# Shaping a minibinder against a Pseudidiomarina Toprim domain-containing protein

The starting design was a helical minibinder of 92 residues, which lay against a largely helical surface of a Toprim domain-containing protein from Pseudidiomarina. All structures and binding effects described here were computed, and none was measured.

Target sequence: MTDQAASLRAWAAKQERPNEIQDTVPATNADAAKRTVMVLDNTPAGSVKATENYTNVFTRWADQGRKWVGSPAQWQFVQVGPNHPELTDIAQQCRYWAIWIDNDLDGFKRAYTCLKALAATGQVKQVLALHEPIRSRRGLLSNLQQVAQNYFDLQLLVFSD

Starting binder: MSEEEKKKEVIKILEKVIELFEEAQKNGSIGKVYDELYALIVVAMDLAEDVLGRKLDDSIYKYYKEILKSDPSDSVKKIISILKKYLKEVKQ

Computed backbone of the complex, before any changes:
Amino acid sequence: MTDQAASLRAWAAKQERPNEIQDTVPATNADAAKRTVMVLDNTPAGSVKATENYTNVFTRWADQGRKWVGSPAQWQFVQVGPNHPELTDIAQQCRYWAIWIDNDLDGFKRAYTCLKALAATGQVKQVLALHEPIRSRRGLLSNLQQVAQNYFDLQLLVFSD
Amino acid sequence: MSEEEKKKEVIKILEKVIELFEEAQKNGSIGKVYDELYALIVVAMDLAEDVLGRKLDDSIYKYYKEILKSDPSDSVKKIISILKKYLKEVKQ
């Protein structure tokens, strides 16, 4: 529990480290400076609004004063399914990972599948949890954190609302 | 996790889930352990699939959604039966 704050700072530090991708961003190229978060989302509907959901989470976190988020506009989200045949290759090349979690039983099971797929790549150790605000069923998310750690050796980073 | 470690872990989780389920049913407290039991079932079924080398009966998840409704006894019995079946298979 107490290690999440340090892990979150380490995750955010990966975002802020000088990487060659930020130094020369042209003012007219809105996508050139963005940090990409790969999002595993096993939602069956293939929602055209999935990126809006991820952006809304980051906007909410920025409004709550989480400084590592900065401007939500600096983030780019790319949705990928857990069965993507190139998932390991993507994980070798992409540093920032998240999963989408619906706070219900089906959502738990979909998120479990995503964690298992990330663990199987051997390339990911920290995963950001993207979810709607949690009002009443915190046990599923806490259980998912424990499962990630105990069975997949993954640290699932969860913000309280 | 080695095959032997995985098999031992599956047996351990299945026995724990069955015990918790039967105790919660007896005490009328399924709601208190509802999320914990589900997480354990998901892990147990996944590991059991690895040990047994095949997909298992996922109807257990449909029954699970019914156990907080007004007459859950048939669904609870079906869940426990499925878990005991796989516990027996894994122990072979």
């Amino acid at each position: 529990m107490t290690d999440q704050a340090a892990s979150l700072r380490a995750w955010a530090a990966k975002q802020e480290r000088p990487n060659e991708i930020q130094d020369t961003v042209p003012a007219t190229n809105a996508d050139a400076a963005k940090r990409t978060v790969m999002v595993l989302d096993n939602t069956p509907a293939g929602s055209v609004k999935a990126t809006e959901n991820y952006t809304n989470v980051f906007t909410r976190w920025a409004d709550q004063g989480r400084k590592w988020v900065g401007s939500p506009a600096q983030w780019q989200f790319v949705q990928v399914g857990p069965n993507h045949p190139e998932l390991t290759d993507i994980a070798q090349q992409c540093r920032y990972w998240a999963i989408w979690i619906d706070n219900d039983l089906d959502g738990f099971k979909r998120a479990y599948t995503c964690l298992k797929a990330l663990a199987a790549t051997g390339q990911v150790k920290q995963v950001l949890a993207l979810h709607e605000p949690i009002r009443s069923r915190r046990g599923l998310l806490s259980n998912l954190q424990q499962v990630a750690q105990n069975y997949f050796d993954l640290q699932l980073l969860v913000f309280s609302d | 996790m080695s095959e032997e470690e995985k098999k031992k872990e599956v047996i351990k989780i299945l026995e724990k889930v069955i015990e918790l389920f039967e105790e919660a049913q007896k005490n009328g407290s399924i709601g208190k352990v509802y999320d914990e039991l589900y997480a354990l079932i998901v892990v147990a079924m996944d590991l059991a699939e690895d040990v047994l080398g095949r997909k298992l009966d996922d109807s257990i998840y449909k029954y699970y959604k019914e156990i907080l409704k007004s007459d859950p006894s048939d669904s609870v019995k079906k869940i426990i039966s499925i878990l005991k079946k796989y516990l027996k298979e894994v122990k072979q």

The binder's second helix supplied most of the interface. At one end, its Tyr34, Asp35, Tyr38 and Ala39 met a target patch that included Leu105, Phe108, Arg137, Leu140 and Asn143. Further along, Val42, Val43, Asp46 and Leu47 covered the target's Phe108, Tyr112, Lys116, Val147 and Tyr151. From the first helix, Glu9 and Ile13 also reached target Tyr151. From the third, Tyr61, Tyr64 and Lys65 met target Lys109, Leu105 and Asp106, respectively.

Each step made one change to the template, meaning the best design up to that point, and was judged against it.

## Step 1: Val42Ile

The binder's Val42 rested against the target's Phe108 and Tyr112. Given Val42Ile, the model expected diminished binding.

Isoleucine kept target Tyr112 but exchanged Phe108 for Lys109. The binder's Tyr38 and Ala39 also lost Phe108, although Tyr38 gained target Leu140. One extra carbon may have been enough to disturb a close fit around the phenylalanine ring.

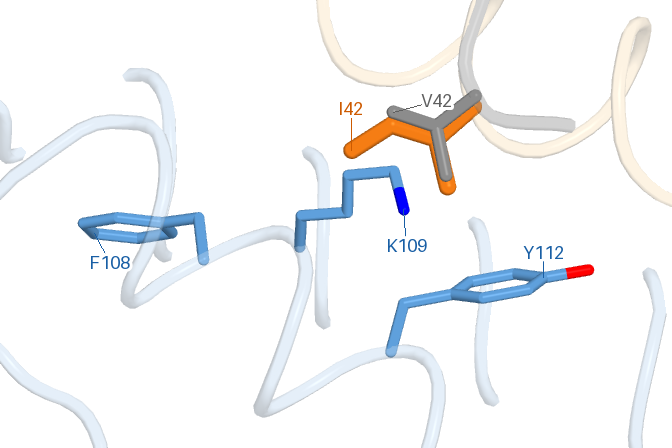
Val42Ile with the target's Phe108, Lys109 and Tyr112, showing the old side chain in gray, the new one in orange and target residues in blue. Throughout, dashed lines are the polar contacts of just the one model drawn; the description keeps to bonds found in a majority of the models.

## Step 2: Leu47Met

Leu47 of the binder leaned on the target's Tyr151. For Leu47Met, the prediction was essentially flat.

Methionine made the same contact, suggesting that a flexible hydrophobic chain of similar size served about as well as a branched one. The template kept leucine.

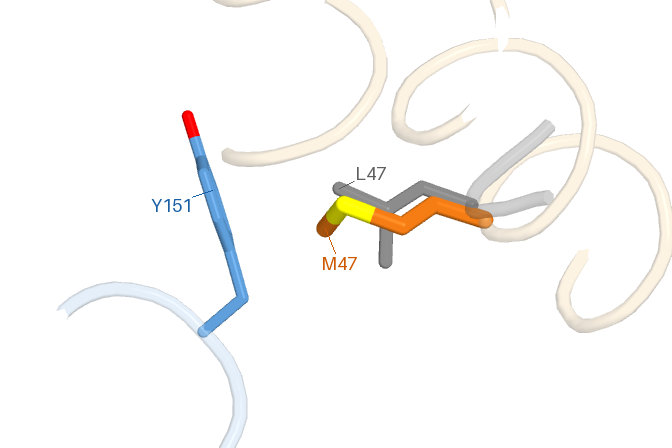
Leu47Met beside the target's Tyr151.

## Step 3: Val43Trp

The binder's Val43 sat against target Val147 and Tyr151. With Val43Trp, the modelled complex weakened greatly.

Tryptophan retained both partners and reached target Tyr112, but binder Ile13 lost Tyr151 and binder Asp35 lost its backbone hydrogen bond to target Asn143. The large ring probably crowded a space suited to valine, so that touching more of the target came at the expense of fit.

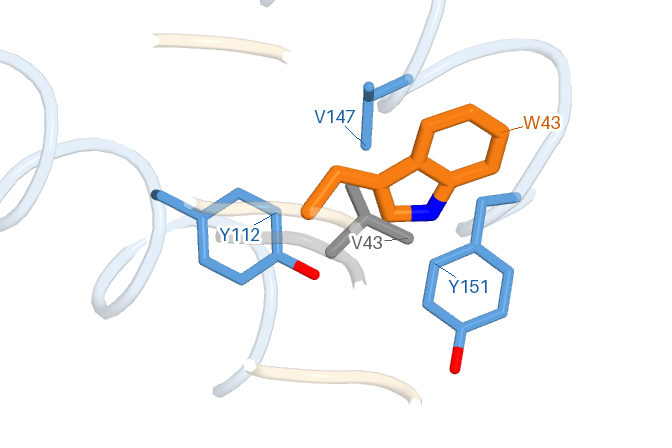
Val43Trp among the target's Tyr112, Val147 and Tyr151.

## Step 4: Tyr38Gln

Binder Tyr38 lay against the target's Leu105 and Phe108 and hydrogen-bonded to the Leu105 backbone. Relative to the template, Tyr38Gln sharply lowered predicted affinity.

Glutamine still touched both residues, but its hydrogen bond went to target Arg137 instead. Tyrosine likely suited this site because its ring covered nonpolar surface while its hydroxyl reached the backbone, a combination glutamine did not reproduce.

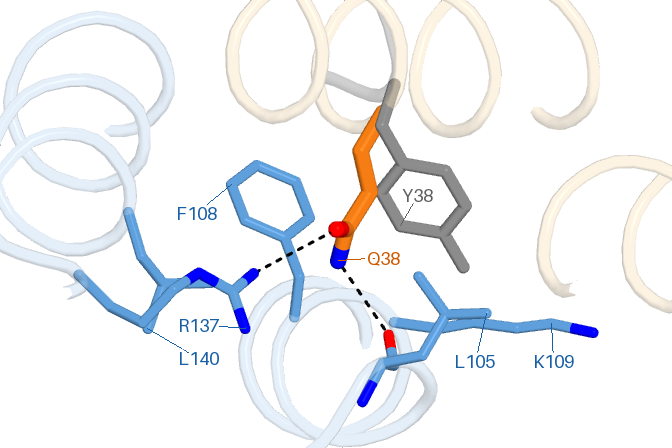
Tyr38Gln with the target's Leu105, Phe108, Lys109, Arg137 and Leu140.

## Step 5: Asp35Gly

The binder's Asp35 formed a salt bridge with target Arg137, touched Gly139 and Leu140, and made a backbone hydrogen bond with Asn143. Predicted affinity for the Asp35Gly variant stayed about the same.

Glycine only grazed target Leu140 and Asn143, and the salt bridge was gone. Aspartate apparently contributed little overall, perhaps because the cost of stripping water from its charge offset the attraction. The template kept Asp35.

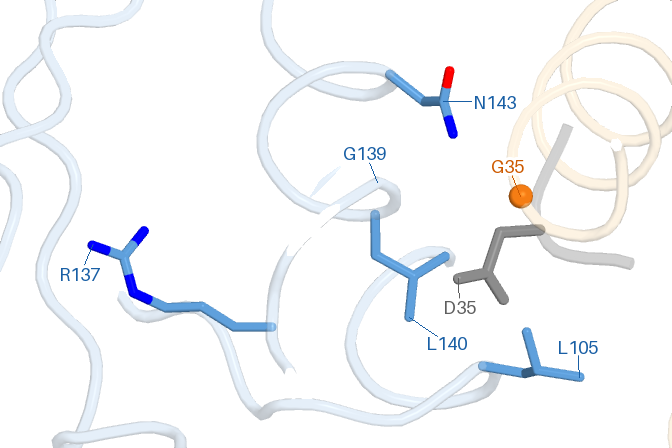
Asp35Gly near the target's Leu105, Arg137, Gly139, Leu140 and Asn143.

## Step 6: Tyr34Leu

Tyr34 of the binder rested on the target's Leu105. The computed verdict on Tyr34Leu was detrimental.

Leucine found no lasting partner on the target. Binder Leu68 picked up a contact with target Leu105, while binder Leu47 lost Tyr151. The shorter side chain probably lacked the aromatic ring's reach, so hydrophobic character alone was not enough.

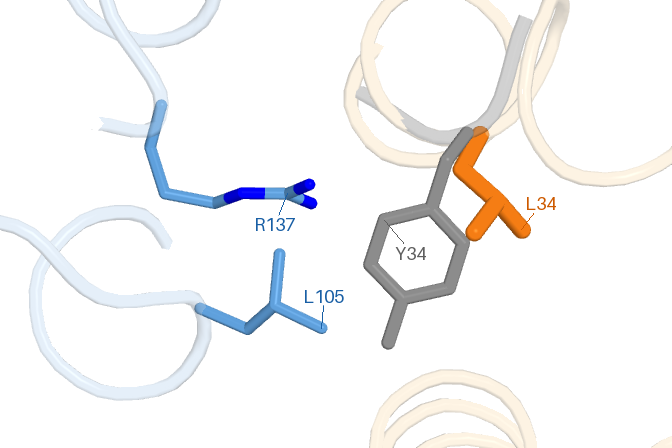
Tyr34Leu near the target's Leu105 and Arg137.

## Step 7: Lys65Arg

Lys65, on the binder's third helix, formed a salt bridge with target Asp106. Given Lys65Arg, binding was expected to diminish.

Arginine preserved the bridge and added contact with target Leu105, so the contacts do not explain the decline. Its broad, flat charged group may have fitted less comfortably than lysine's compact tip.

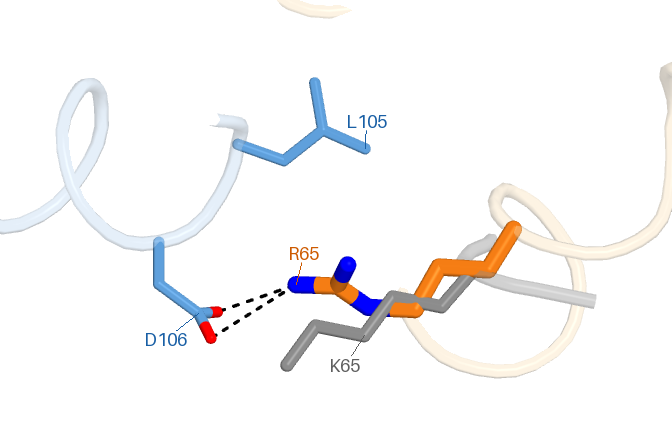
Lys65Arg with the target's Leu105 and Asp106.

## Step 8: Val42Ser

The template still had Val42 against the target's Phe108 and Tyr112. For Val42Ser, predicted binding was far down.

Serine touched only target Lys109, and the binder shifted its position. Its Met1 and Lys6 now met target Tyr151, while Ile13 lost that contact and Asp35 lost its hold on target Leu140 and Asn143. Since both a larger nonpolar residue and a smaller polar one fared worse, this site seemed to need valine's size as well as its hydrophobicity.

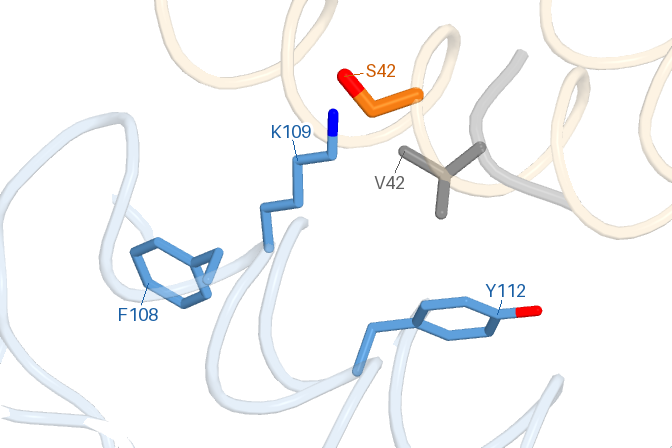
Val42Ser with the target's Phe108, Lys109 and Tyr112.

## Step 9: Asp46Phe

Binder Asp46 lay against target Tyr112 and Lys116, making a hydrogen bond to the first and a salt bridge to the second. Asp46Phe left the predicted complex much weaker.

The binder could no longer be placed reliably, so no new contacts could be assigned. Phenylalanine can form neither polar interaction, and their loss, together with the added bulk, was a plausible cause.

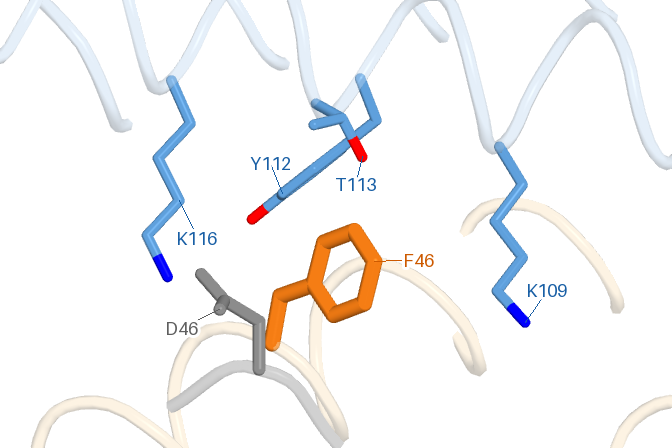
Asp46Phe near the target's Lys109, Tyr112, Thr113 and Lys116.

## Step 10: Val43Lys

The binder's Val43 offered a small nonpolar surface to target Val147 and Tyr151. Against the template, Val43Lys lowered the expected affinity.

Lysine kept Tyr151 but lost Val147. A long, charged chain was probably a poor match for this hydrophobic patch. Together with the tryptophan result, this pointed to a preference for a compact nonpolar residue.

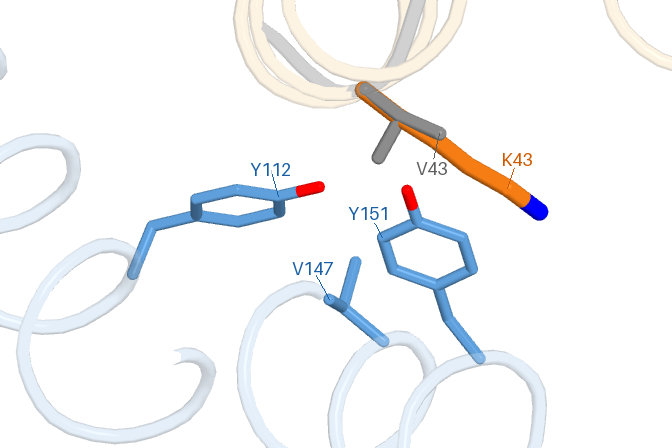
Val43Lys among the target's Tyr112, Val147 and Tyr151.

## Step 11: Lys65Ala

In the template, binder Lys65 paired with the target's Asp106. Predicted affinity for the Lys65Ala variant went down.

Alanine lost the salt bridge and merely brushed target Leu105. The charge pair therefore seemed useful, although arginine had shown that preserving it was not sufficient.

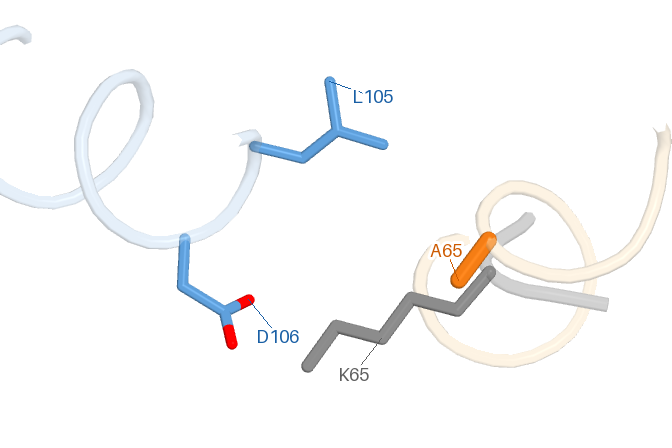
Lys65Ala with the target's Leu105 and Asp106.

## Step 12: Ile13Met

Ile13, on the binder's first helix, lay against target Tyr151. Ile13Met was predicted to be detrimental.

Methionine made only faint contact with the tyrosine, and binder Leu47 lost its own contact with it. Replacing a stiff, branched side chain with a long, flexible one may have unsettled the local packing.

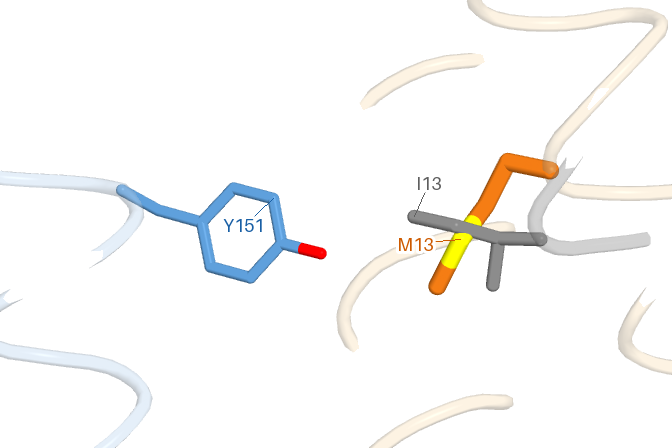
Ile13Met beside the target's Tyr151.

## Step 13: Lys65Tyr

The binder's Lys65 supplied the positive partner for target Asp106. Given Lys65Tyr, the model expected greatly diminished binding.

Tyrosine hydrogen-bonded to Asp106 and lay against target Leu105. It fared worse relative to the template than alanine had, so lost charge was unlikely to be the whole explanation. A rigid ring may also have been awkward where slender lysine fitted.

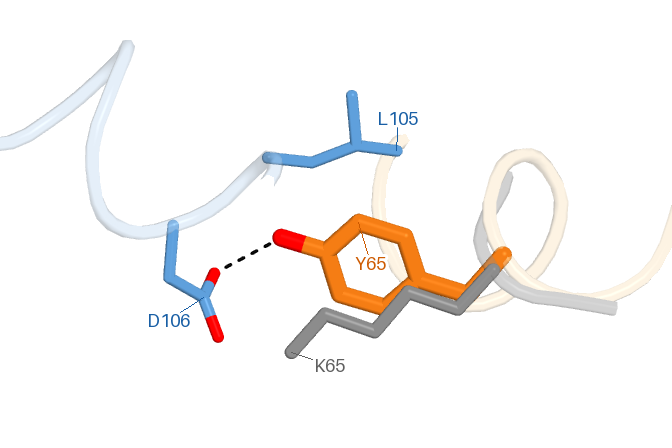
Lys65Tyr with the target's Leu105 and Asp106.

## Step 14: Asp46His

Asp46 of the binder engaged both the hydroxyl of target Tyr112 and the charge of target Lys116. The call for Asp46His was a steep fall in predicted binding.

As with phenylalanine, no dependable binding arrangement emerged. Histidine can form hydrogen bonds, but it is bulkier than aspartate and lacks the negative charge. Both results suggested that a small acidic group mattered here.

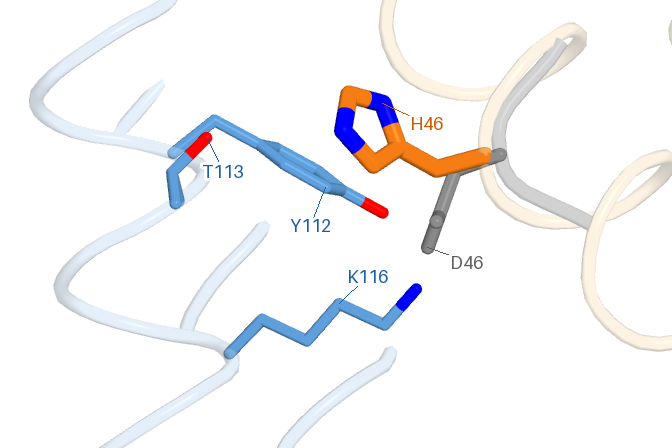
Asp46His near the target's Tyr112, Thr113 and Lys116.

## Step 15: Glu36Lys

The binder's Glu36 made only glancing contact with target Asn143. With Glu36Lys, the modelled complex strengthened, and this variant became the template.

Lysine touched Asn143 just as lightly, so direct contacts do not account for the gain. The charge reversal might have acted through longer-range electrostatics or through the binder's own helix.

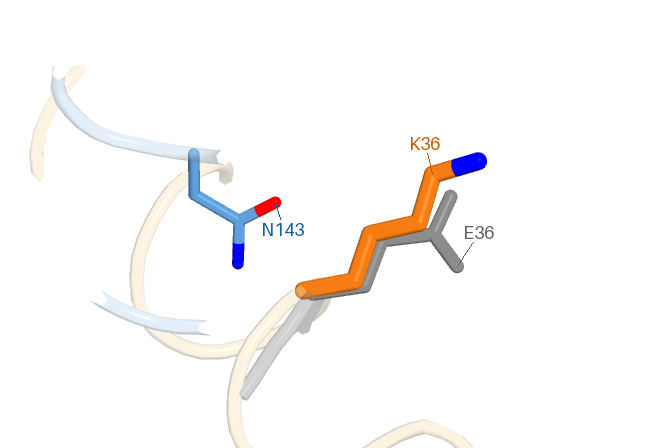
Glu36Lys beside the target's Asn143.

## Step 16: Ile13Val

In the template, now carrying Lys36, binder Ile13 still rested on target Tyr151. Ile13Val kept predicted affinity near that baseline, and isoleucine was retained.

Valine only skimmed Tyr151, much as methionine had, so loosening this contact was not costly in itself. Valine shares isoleucine's branching next to the backbone, which may explain why it was tolerated better than methionine.

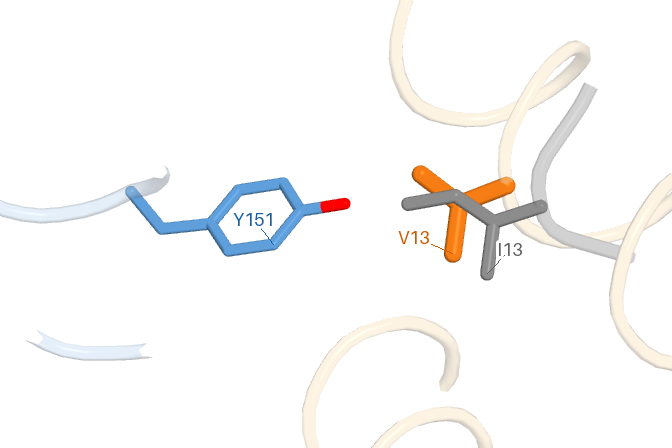
Ile13Val beside the target's Tyr151.

## Step 17: Asp35Trp

In the Lys36 template, binder Asp35 formed a salt bridge with target Arg137, touched Leu140 and made a backbone hydrogen bond with Asn143. Predicted affinity for the Asp35Trp variant went up, and the change was carried forward.

Tryptophan spread across the target's Asp104, Leu105, Phe108, Gly139, Leu140 and Asn143. Binder Tyr38 gained target Lys109, and binder Lys65 gained Leu105. The polar bonds of Asp35 were lost, as were a salt bridge from binder Asp50 to target Lys116 and the contacts of binder Ala39 with Asn143 and Leu47 with Tyr151.

Glycine had already suggested that the aspartate was dispensable. The likely benefit here came from covering a largely nonpolar patch that neither small residue could fill.

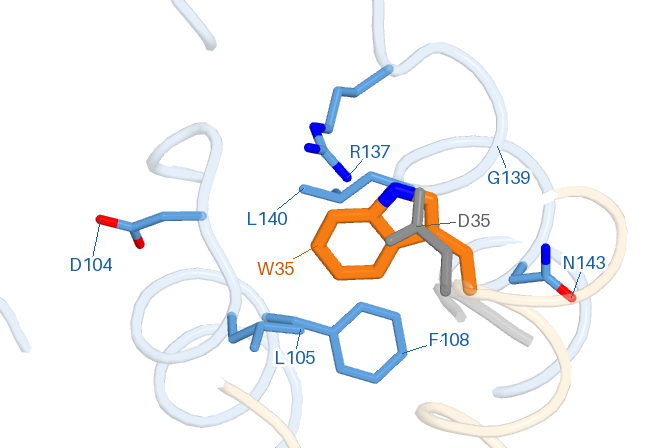
Asp35Trp among the target's Asp104, Leu105, Phe108, Arg137, Gly139, Leu140 and Asn143.

## The resulting design

The best design overall was Asp35Trp+Glu36Lys. Its predicted binding was far better than that of the starting design, and its interface was modelled with confidence.

Final binder: MSEEEKKKEVIKILEKVIELFEEAQKNGSIGKVYWKLYALIVVAMDLAEDVLGRKLDDSIYKYYKEILKSDPSDSVKKIISILKKYLKEVKQ

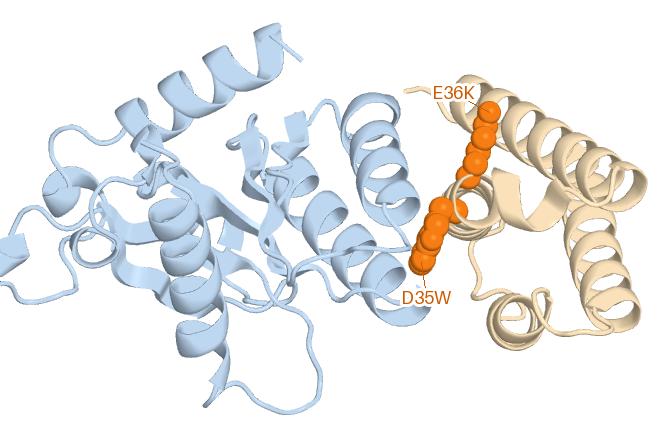
The whole final complex, with the target in pale blue, the binder in pale orange and the side chains changed from the start as orange spheres.

## What this target wants from a binder

The predictions favored an interface carried by the binder's second helix, with aromatic residues at one end. Trp35 covered the patch around target Leu105, Phe108 and Leu140, Tyr34 reached Leu105, and Tyr38 combined ring packing with a hydrogen bond to the target backbone. Lysine was preferred to glutamate at binder position 36, for reasons that remained unclear.

Further along, the predictions favored compact valines at binder positions 42 and 43, facing target Phe108, Tyr112, Val147 and Tyr151. Two charged residues supported this nonpolar centre: binder Asp46 against target Tyr112 and Lys116, and binder Lys65 against target Asp106. There was more latitude around target Tyr151, where binder position 13 accepted isoleucine or valine and position 47 accepted leucine or methionine.

The changes to avoid, by these predictions, were larger or polar residues at binder positions 42 and 43, rings at 46, loss of the tyrosines at 34 and 38, methionine at 13, and arginine, alanine or especially tyrosine at 65. Added bulk was favored only at position 35, where the target appeared to have room for it.